Substitutions in a minibinder against precorrin-2 dehydrogenase

This site on precorrin-2 dehydrogenase from Pseudomonadota poses a mixed chemical problem. A strand offers backbone hydrogen bonds, hydrophobic side chains lie around it, and nearby helices and loops present charged and polar groups. A binder has to cover the greasy surface while giving partners to the polar atoms it takes out of water.

Target sequence: MDHLPIFCQLRDRDCLIVGGGDVAERKARLLLEAGARLTVNALTFIPQFTVWANEGMLTLVEGPFDETLLDSCWLAIAGRSQPLTTIPSGDRSH

Starting binder, 84 residues: GLHLTPMLFDDDPNRIEVFVVDEDTGRRVRVDIHPGFENPYADQRVTGSTRFRLDGRLYRLRYTIDLYKDGTQLVSLRAERLPQ

Predicted complex (target, then binder):
């Protein structure tokens, strides 16, 4: 990994991933390797997330994005900048 | 004090949302940062600042954003209250 100091910064930090697909899985794998305490918030999850949760390696929060999850987090990553549909009022994000 | 959480978007390195929470009151604001990376495939660093208000108080958010050619980002944030 070309960013070793980044791994040192993430160890035992609380991190959030928004998304439960292949992009989110790739990011989750990197954050877990760095030793982060990881929560993943998504409407649905591909099977690898269930495997990790059953092994106690991360926490899943099923549902739409819940920004209060950020209150205890050092960093969050979202897999998409826009959802499949756009809400005109800006009352939502992804 | 204030709690600052950056949210990064994997498909857009120029979209960073900073969620700010006043830990004493629970008041919230979102501060959007657009670093202005023109070539997302090269290692780059942007340093900047922007202002925001929370609960009528004015703050300056200072940031340094490192973008690496593999798409990884590192974000450093600091907020300071401004006279107002």

Every structure and binding effect described here is inferred by computation, and none has been observed experimentally. In the starting model, the binder's first strand pairs with the target's backbone at A76 and A78. Each round makes a substitution in the running best, which is initially the starting binder.

1. With P6->I in the binder's first strand, predicted binding is much weaker, and the substitution is dropped. The proline rests against target L75 and forms a backbone hydrogen bond with target A76. The isoleucine variant cannot be placed reliably, so the cause is uncertain, though branching close to the backbone may crowd the paired strands.

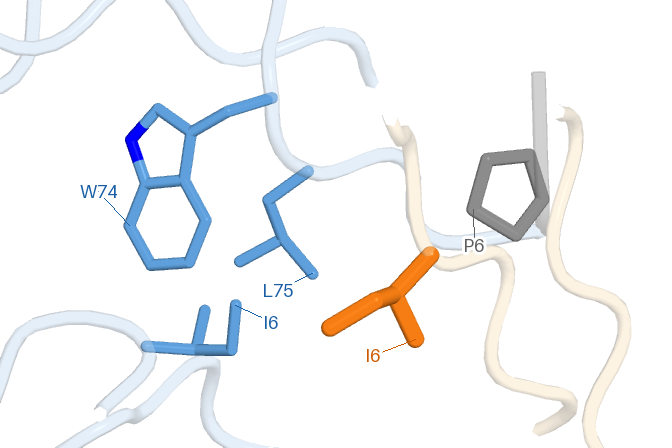
P6->I near target I6, W74 and L75, with the old side chain gray, the new one orange and target residues blue. These views use one predicted model apiece and draw its polar contacts as dashes; the text counts only contacts that most of the models share.

2. T5->Y, next along that strand, brings a large predicted loss and is discarded. Threonine hydrogen-bonds to the backbone of target L70 and C73 while touching both residues and L75. No dependable pose emerges with tyrosine, whose hydroxyl sits beyond a bulky ring and probably cannot reproduce those short-range bonds.

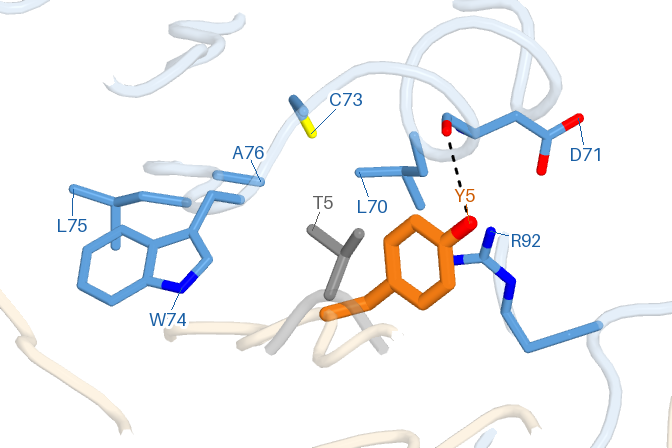
T5->Y with target L70, C73 and L75.

3. M7->F, also in the first strand, is expected to reduce affinity, so methionine stays. It lies among target F65, L70, A76 and A78. Phenylalanine gives up L70 and reaches V18 and I77 as the binder shifts. This hydrophobic patch may accommodate a flexible chain better than a rigid ring.

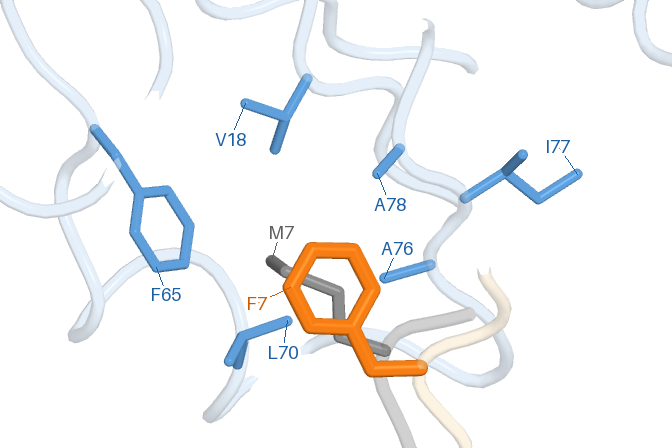
M7->F among target V18, F65, L70, A76, I77 and A78.

4. V21->F in the second strand gives a predicted gain and becomes the running best. Valine only grazes target D71, whereas phenylalanine rests against it, plausibly filling a gap. The pose adjusts too, bringing binder H3 against target S72 and binder R28 against target E67, so the benefit may be partly indirect.

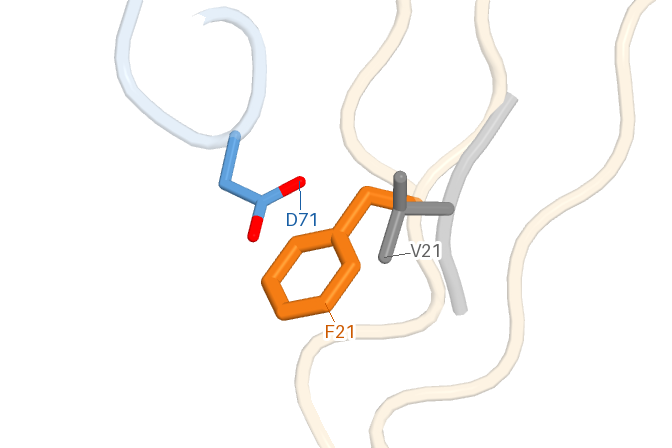
V21->F beside target D71.

5. Predicted binding is stronger with L74->Q in the sixth strand, and it joins F21 in the running best. Leucine has no lasting target contact, but glutamine's amide hydrogen-bonds to target Q9. The binder also resettles: its F19, R28 and R30 engage target I87, while contacts with target L75, F65 and E67 are trimmed. Both the new bond and the new seating may contribute.

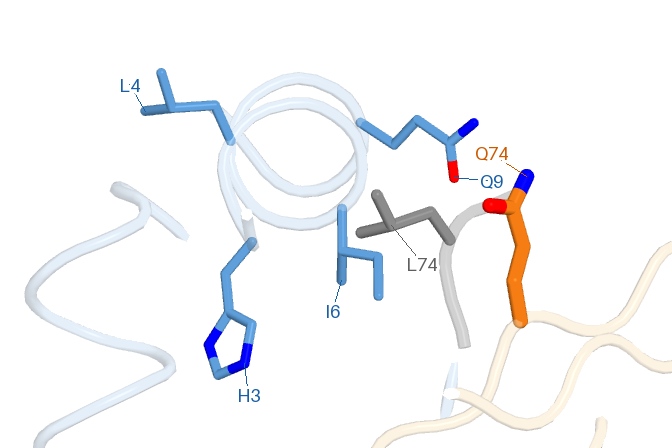
L74->Q near target H3, L4, I6 and Q9.

6. R28->E in the third strand produces a predicted loss and is set aside. Arginine forms a salt bridge with target D71 and leans on target I87. Glutamate keeps the I87 contact but puts a negative charge beside D71, probably turning attraction into repulsion.

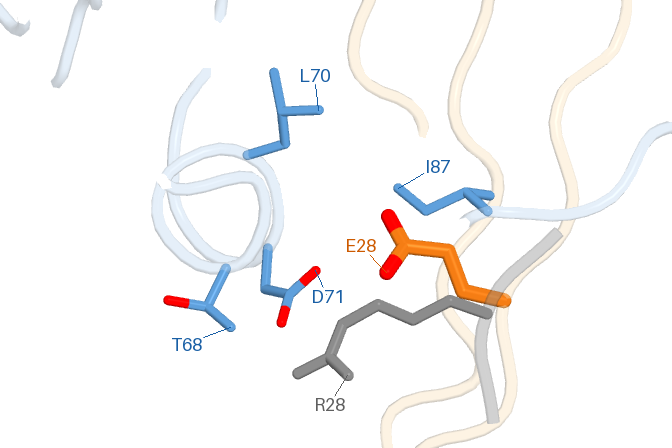
R28->E with target D71 and I87.

7. Q74->F in the sixth strand is expected to reduce affinity, and glutamine is retained. The ring meets target I6 but cannot supply the hydrogen bond to target Q9. Binder R28 also leaves target I87 for E67. Together with round 5, this suggests that a polar partner for Q9 is worth more here than hydrophobic contact.

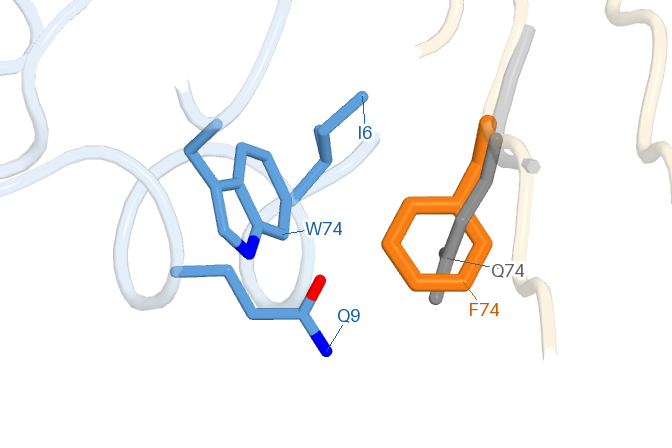
Q74->F near target I6, Q9 and W74.

8. V29->L in the third strand leaves predicted binding about the same and is not adopted. Valine touches target G90, and the longer leucine reaches P88 as well. Binder R15 gains a hydrogen bond to target Q82 while binder R30 loses its bond to target I87, so the changes may cancel.

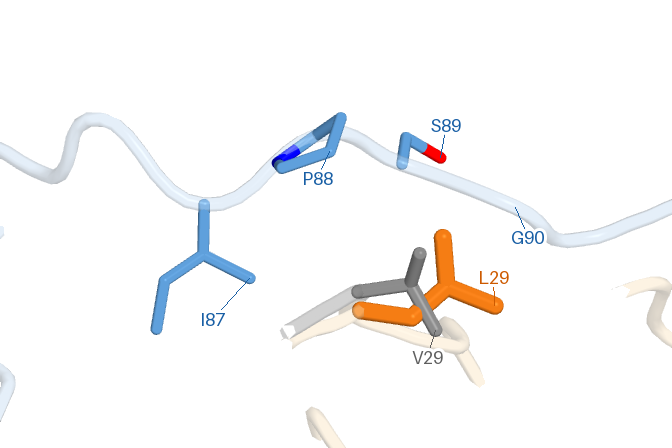
V29->L beside target residues I87 to G90.

9. With D11->Y in the loop after the first strand, predicted binding is weaker, so aspartate remains. Both side chains lie against target R80, but tyrosine lacks the negative charge that could complement an arginine even without a salt bridge. The loss of binder R30's hydrogen bond to target I87 may add to the cost.

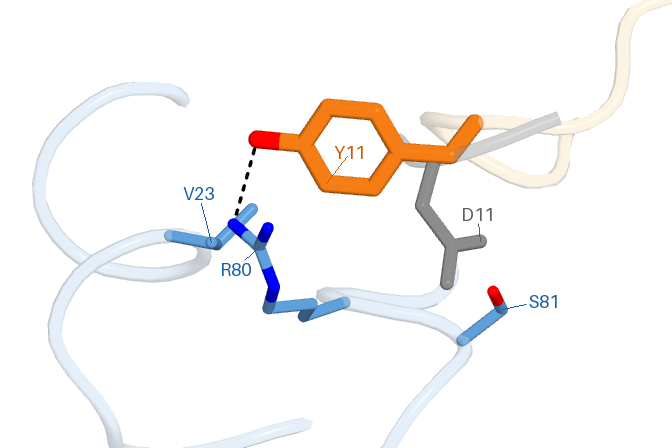
D11->Y near target V23, R80 and S81.

10. L8->Y in the first strand makes no appreciable difference to predicted binding, and leucine is kept. Either residue covers target L75 and holds the backbone bonds to target A76 and A78. The pose shifts, costing binder R30 its bonds to the target's I87 to G90 loop, but new contacts by binder T5 and R28 may compensate.

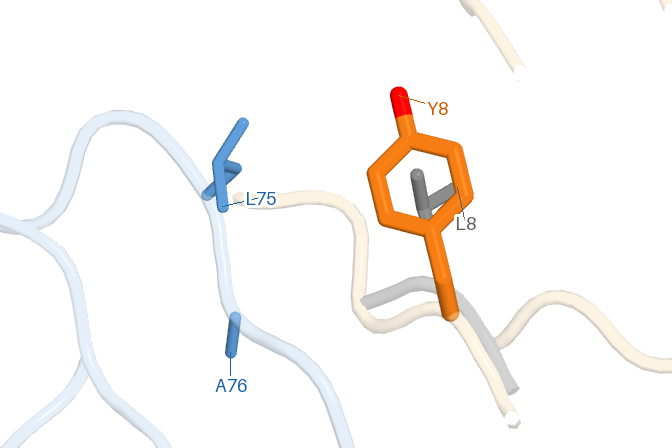
L8->Y with target L75 and A76.

11. Predicted affinity holds steady with F21->L in the second strand, so the running best keeps phenylalanine. Leucine also rests on target D71, although binder H3 loses touch with target S72. Read alongside round 4, this suggests that the position needs more reach than valine offers, but no aromatic ring.

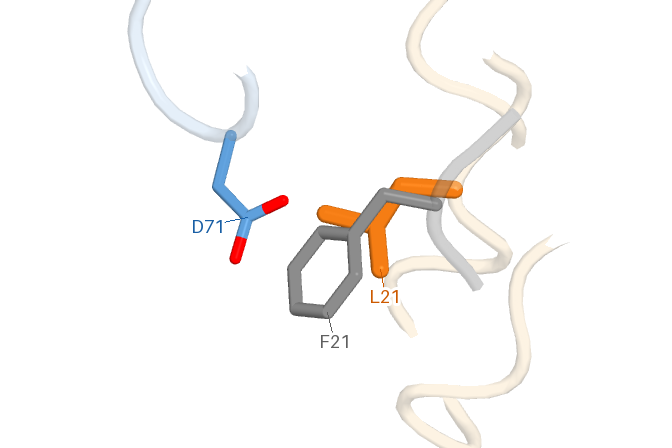
F21->L beside target D71.

12. P6->K in the first strand is roughly neutral for predicted binding and is not carried forward. Lysine preserves the backbone bond to target A76, lies along target W74 and L75, and bonds to the W74 backbone, plausibly through the amide hydrogen that proline lacks. Binder H3 and M7 lose contact with target D71 and F65, respectively. Proline is evidently replaceable, and an unbranched chain may fit where isoleucine did not in the starting binder.

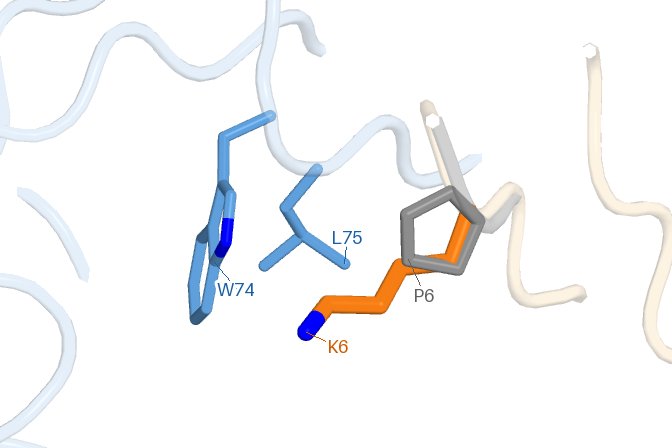
P6->K alongside target W74 and L75.

13. R28->N in the third strand causes a large predicted loss and is rejected. Short, neutral asparagine keeps neither the salt bridge to target D71 nor the contact with target I87. The binder moves, and its R30 lets go of target I87, P88 and G90. Glutamate at least held I87, which may explain why its predicted penalty was smaller despite its charge.

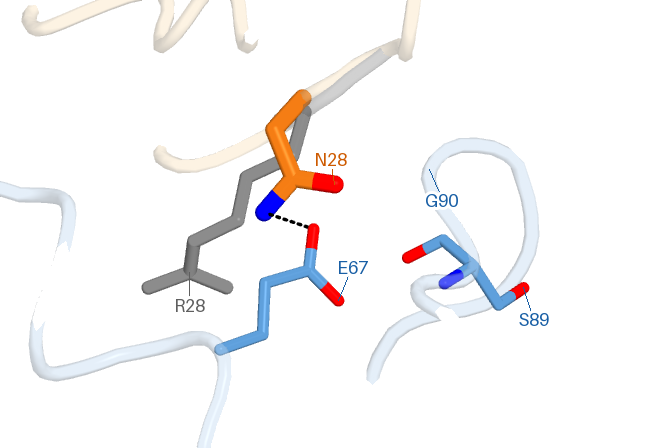
R28->N near target E67, S89 and G90, with the old binder laid onto the new pose.

14. R51->M in the fourth strand has no clear effect on predicted binding, and arginine stays. Both residues merely brush target D91. Removing a positive charge probably costs little when it has no close partner.

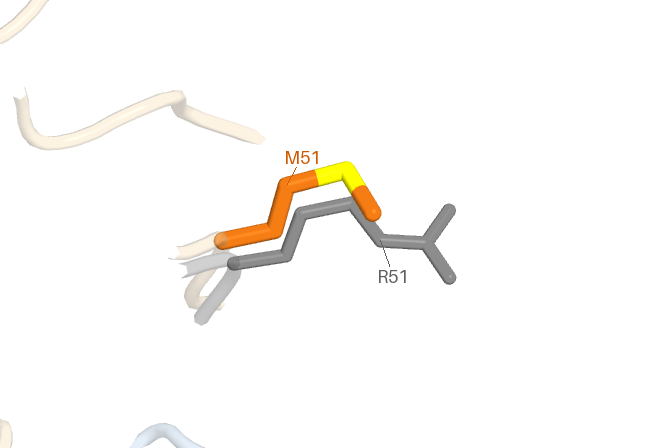
R51->M, with no target residue close enough to be drawn.

15. With R28->K in the third strand, predicted binding is essentially unchanged, so the running best stands. Lysine reproduces both the salt bridge to target D71 and the contact with target I87, though binder H3 slips off D71. The variants tried at position 28 together point to a need for length and positive charge.

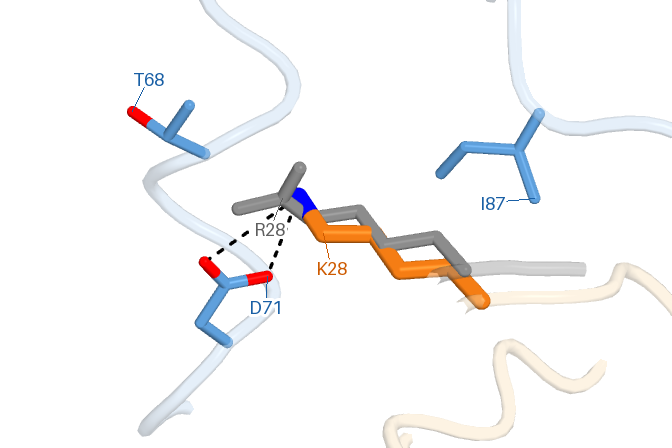
R28->K with target T68, D71 and I87.

16. R15->K in the second strand yields neither a predicted gain nor a loss, and it is left out. Arginine skims target Q82, while lysine settles on target S81. In the shifted pose, binder D10 and D11 gain contacts with target G79 and S81, but binder F19, R28 and R30 release target I87, in what looks like an even trade.

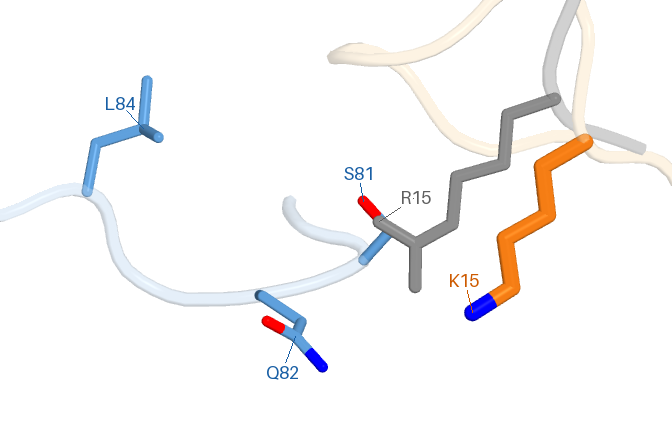
R15->K near target S81, Q82 and L84.

17. H3->Y in the binder's first strand is expected to reduce affinity sharply, and histidine is kept. Tyrosine retains the contacts with target D71 and S72 and the hydrogen bond to the C73 backbone, and also presses against C73. Those local contacts do not explain the result. The larger ring may instead displace the binder, since the pose shifts and binder R30 loses its bonds to target I87, P88 and G90.

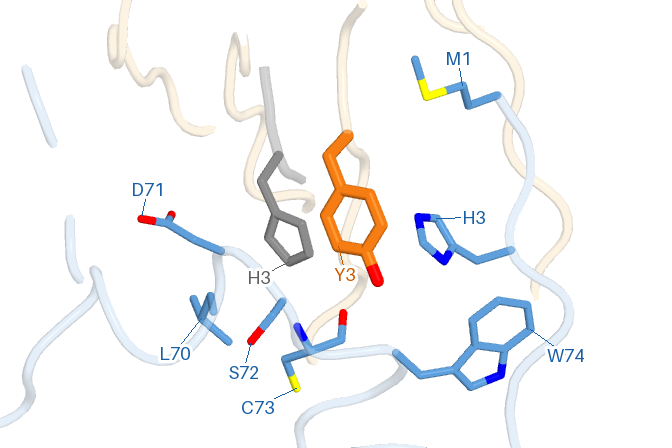
H3->Y near target D71, S72 and C73.

18. Q74->E in the sixth strand leaves predicted affinity about level, and glutamine remains. Glutamate still hydrogen-bonds to target Q9 and also lies against Q9 and target I6. Amide and carboxylate can both accept a hydrogen bond, which may be why they serve here better than leucine or phenylalanine.

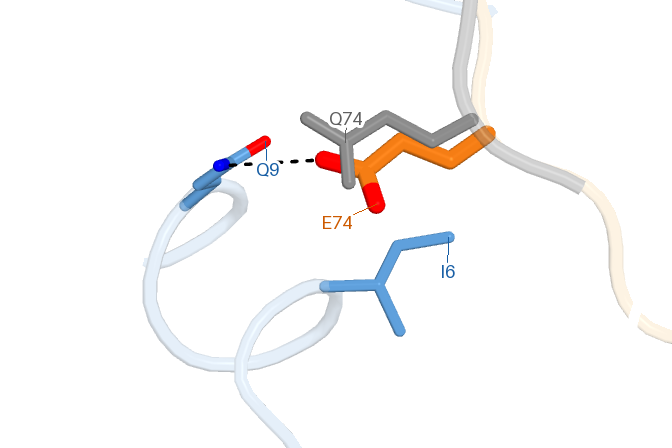
Q74->E with target I6 and Q9.

The best design overall carries V21->F and L74->Q. Its predicted binding is much stronger than that of the starting binder, and its interface is modelled with confidence.

Final binder: GLHLTPMLFDDDPNRIEVFVFDEDTGRRVRVDIHPGFENPYADQRVTGSTRFRLDGRLYRLRYTIDLYKDGTQQVSLRAERLPQ

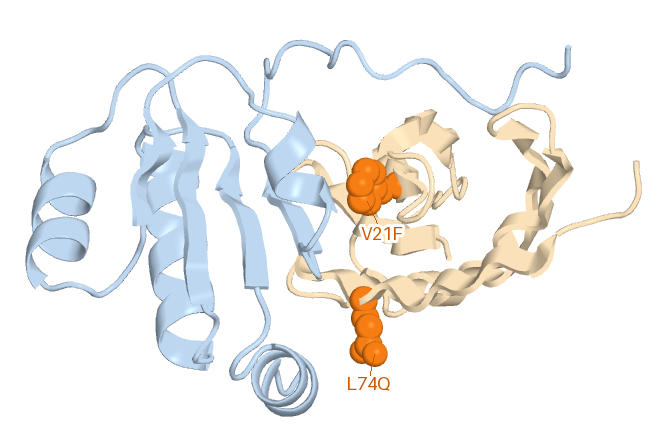
The whole final complex, with the target pale blue, the binder pale orange and side chains that differ from the start shown as orange spheres.

The predictions favor a binder whose first strand pairs with target A76 and A78, using compact polar side chains at binder positions 3 and 5 to bond to the backbone around target C73, and a flexible methionine at 7 for the patch by target F65. At target D71, they favor a long, positive arginine or lysine from binder position 28 and a sizeable hydrophobic residue, phenylalanine or leucine, from 21. Binder position 74 does best with glutamine or glutamate facing target Q9, and 11 with aspartate near target R80. Binder D10's salt bridge to target K27 and binder R30's backbone pairing with target P88 and G90 also feature in the final model, although neither position was varied.

Binder positions 8, 15, 29 and 51 tolerate the substitutions tried, and 6 accepts lysine. The predictions argue against isoleucine at 6, tyrosine at 3, 5 or 11, phenylalanine at 7, a hydrophobic residue at 74, and a short or acidic side chain at 28.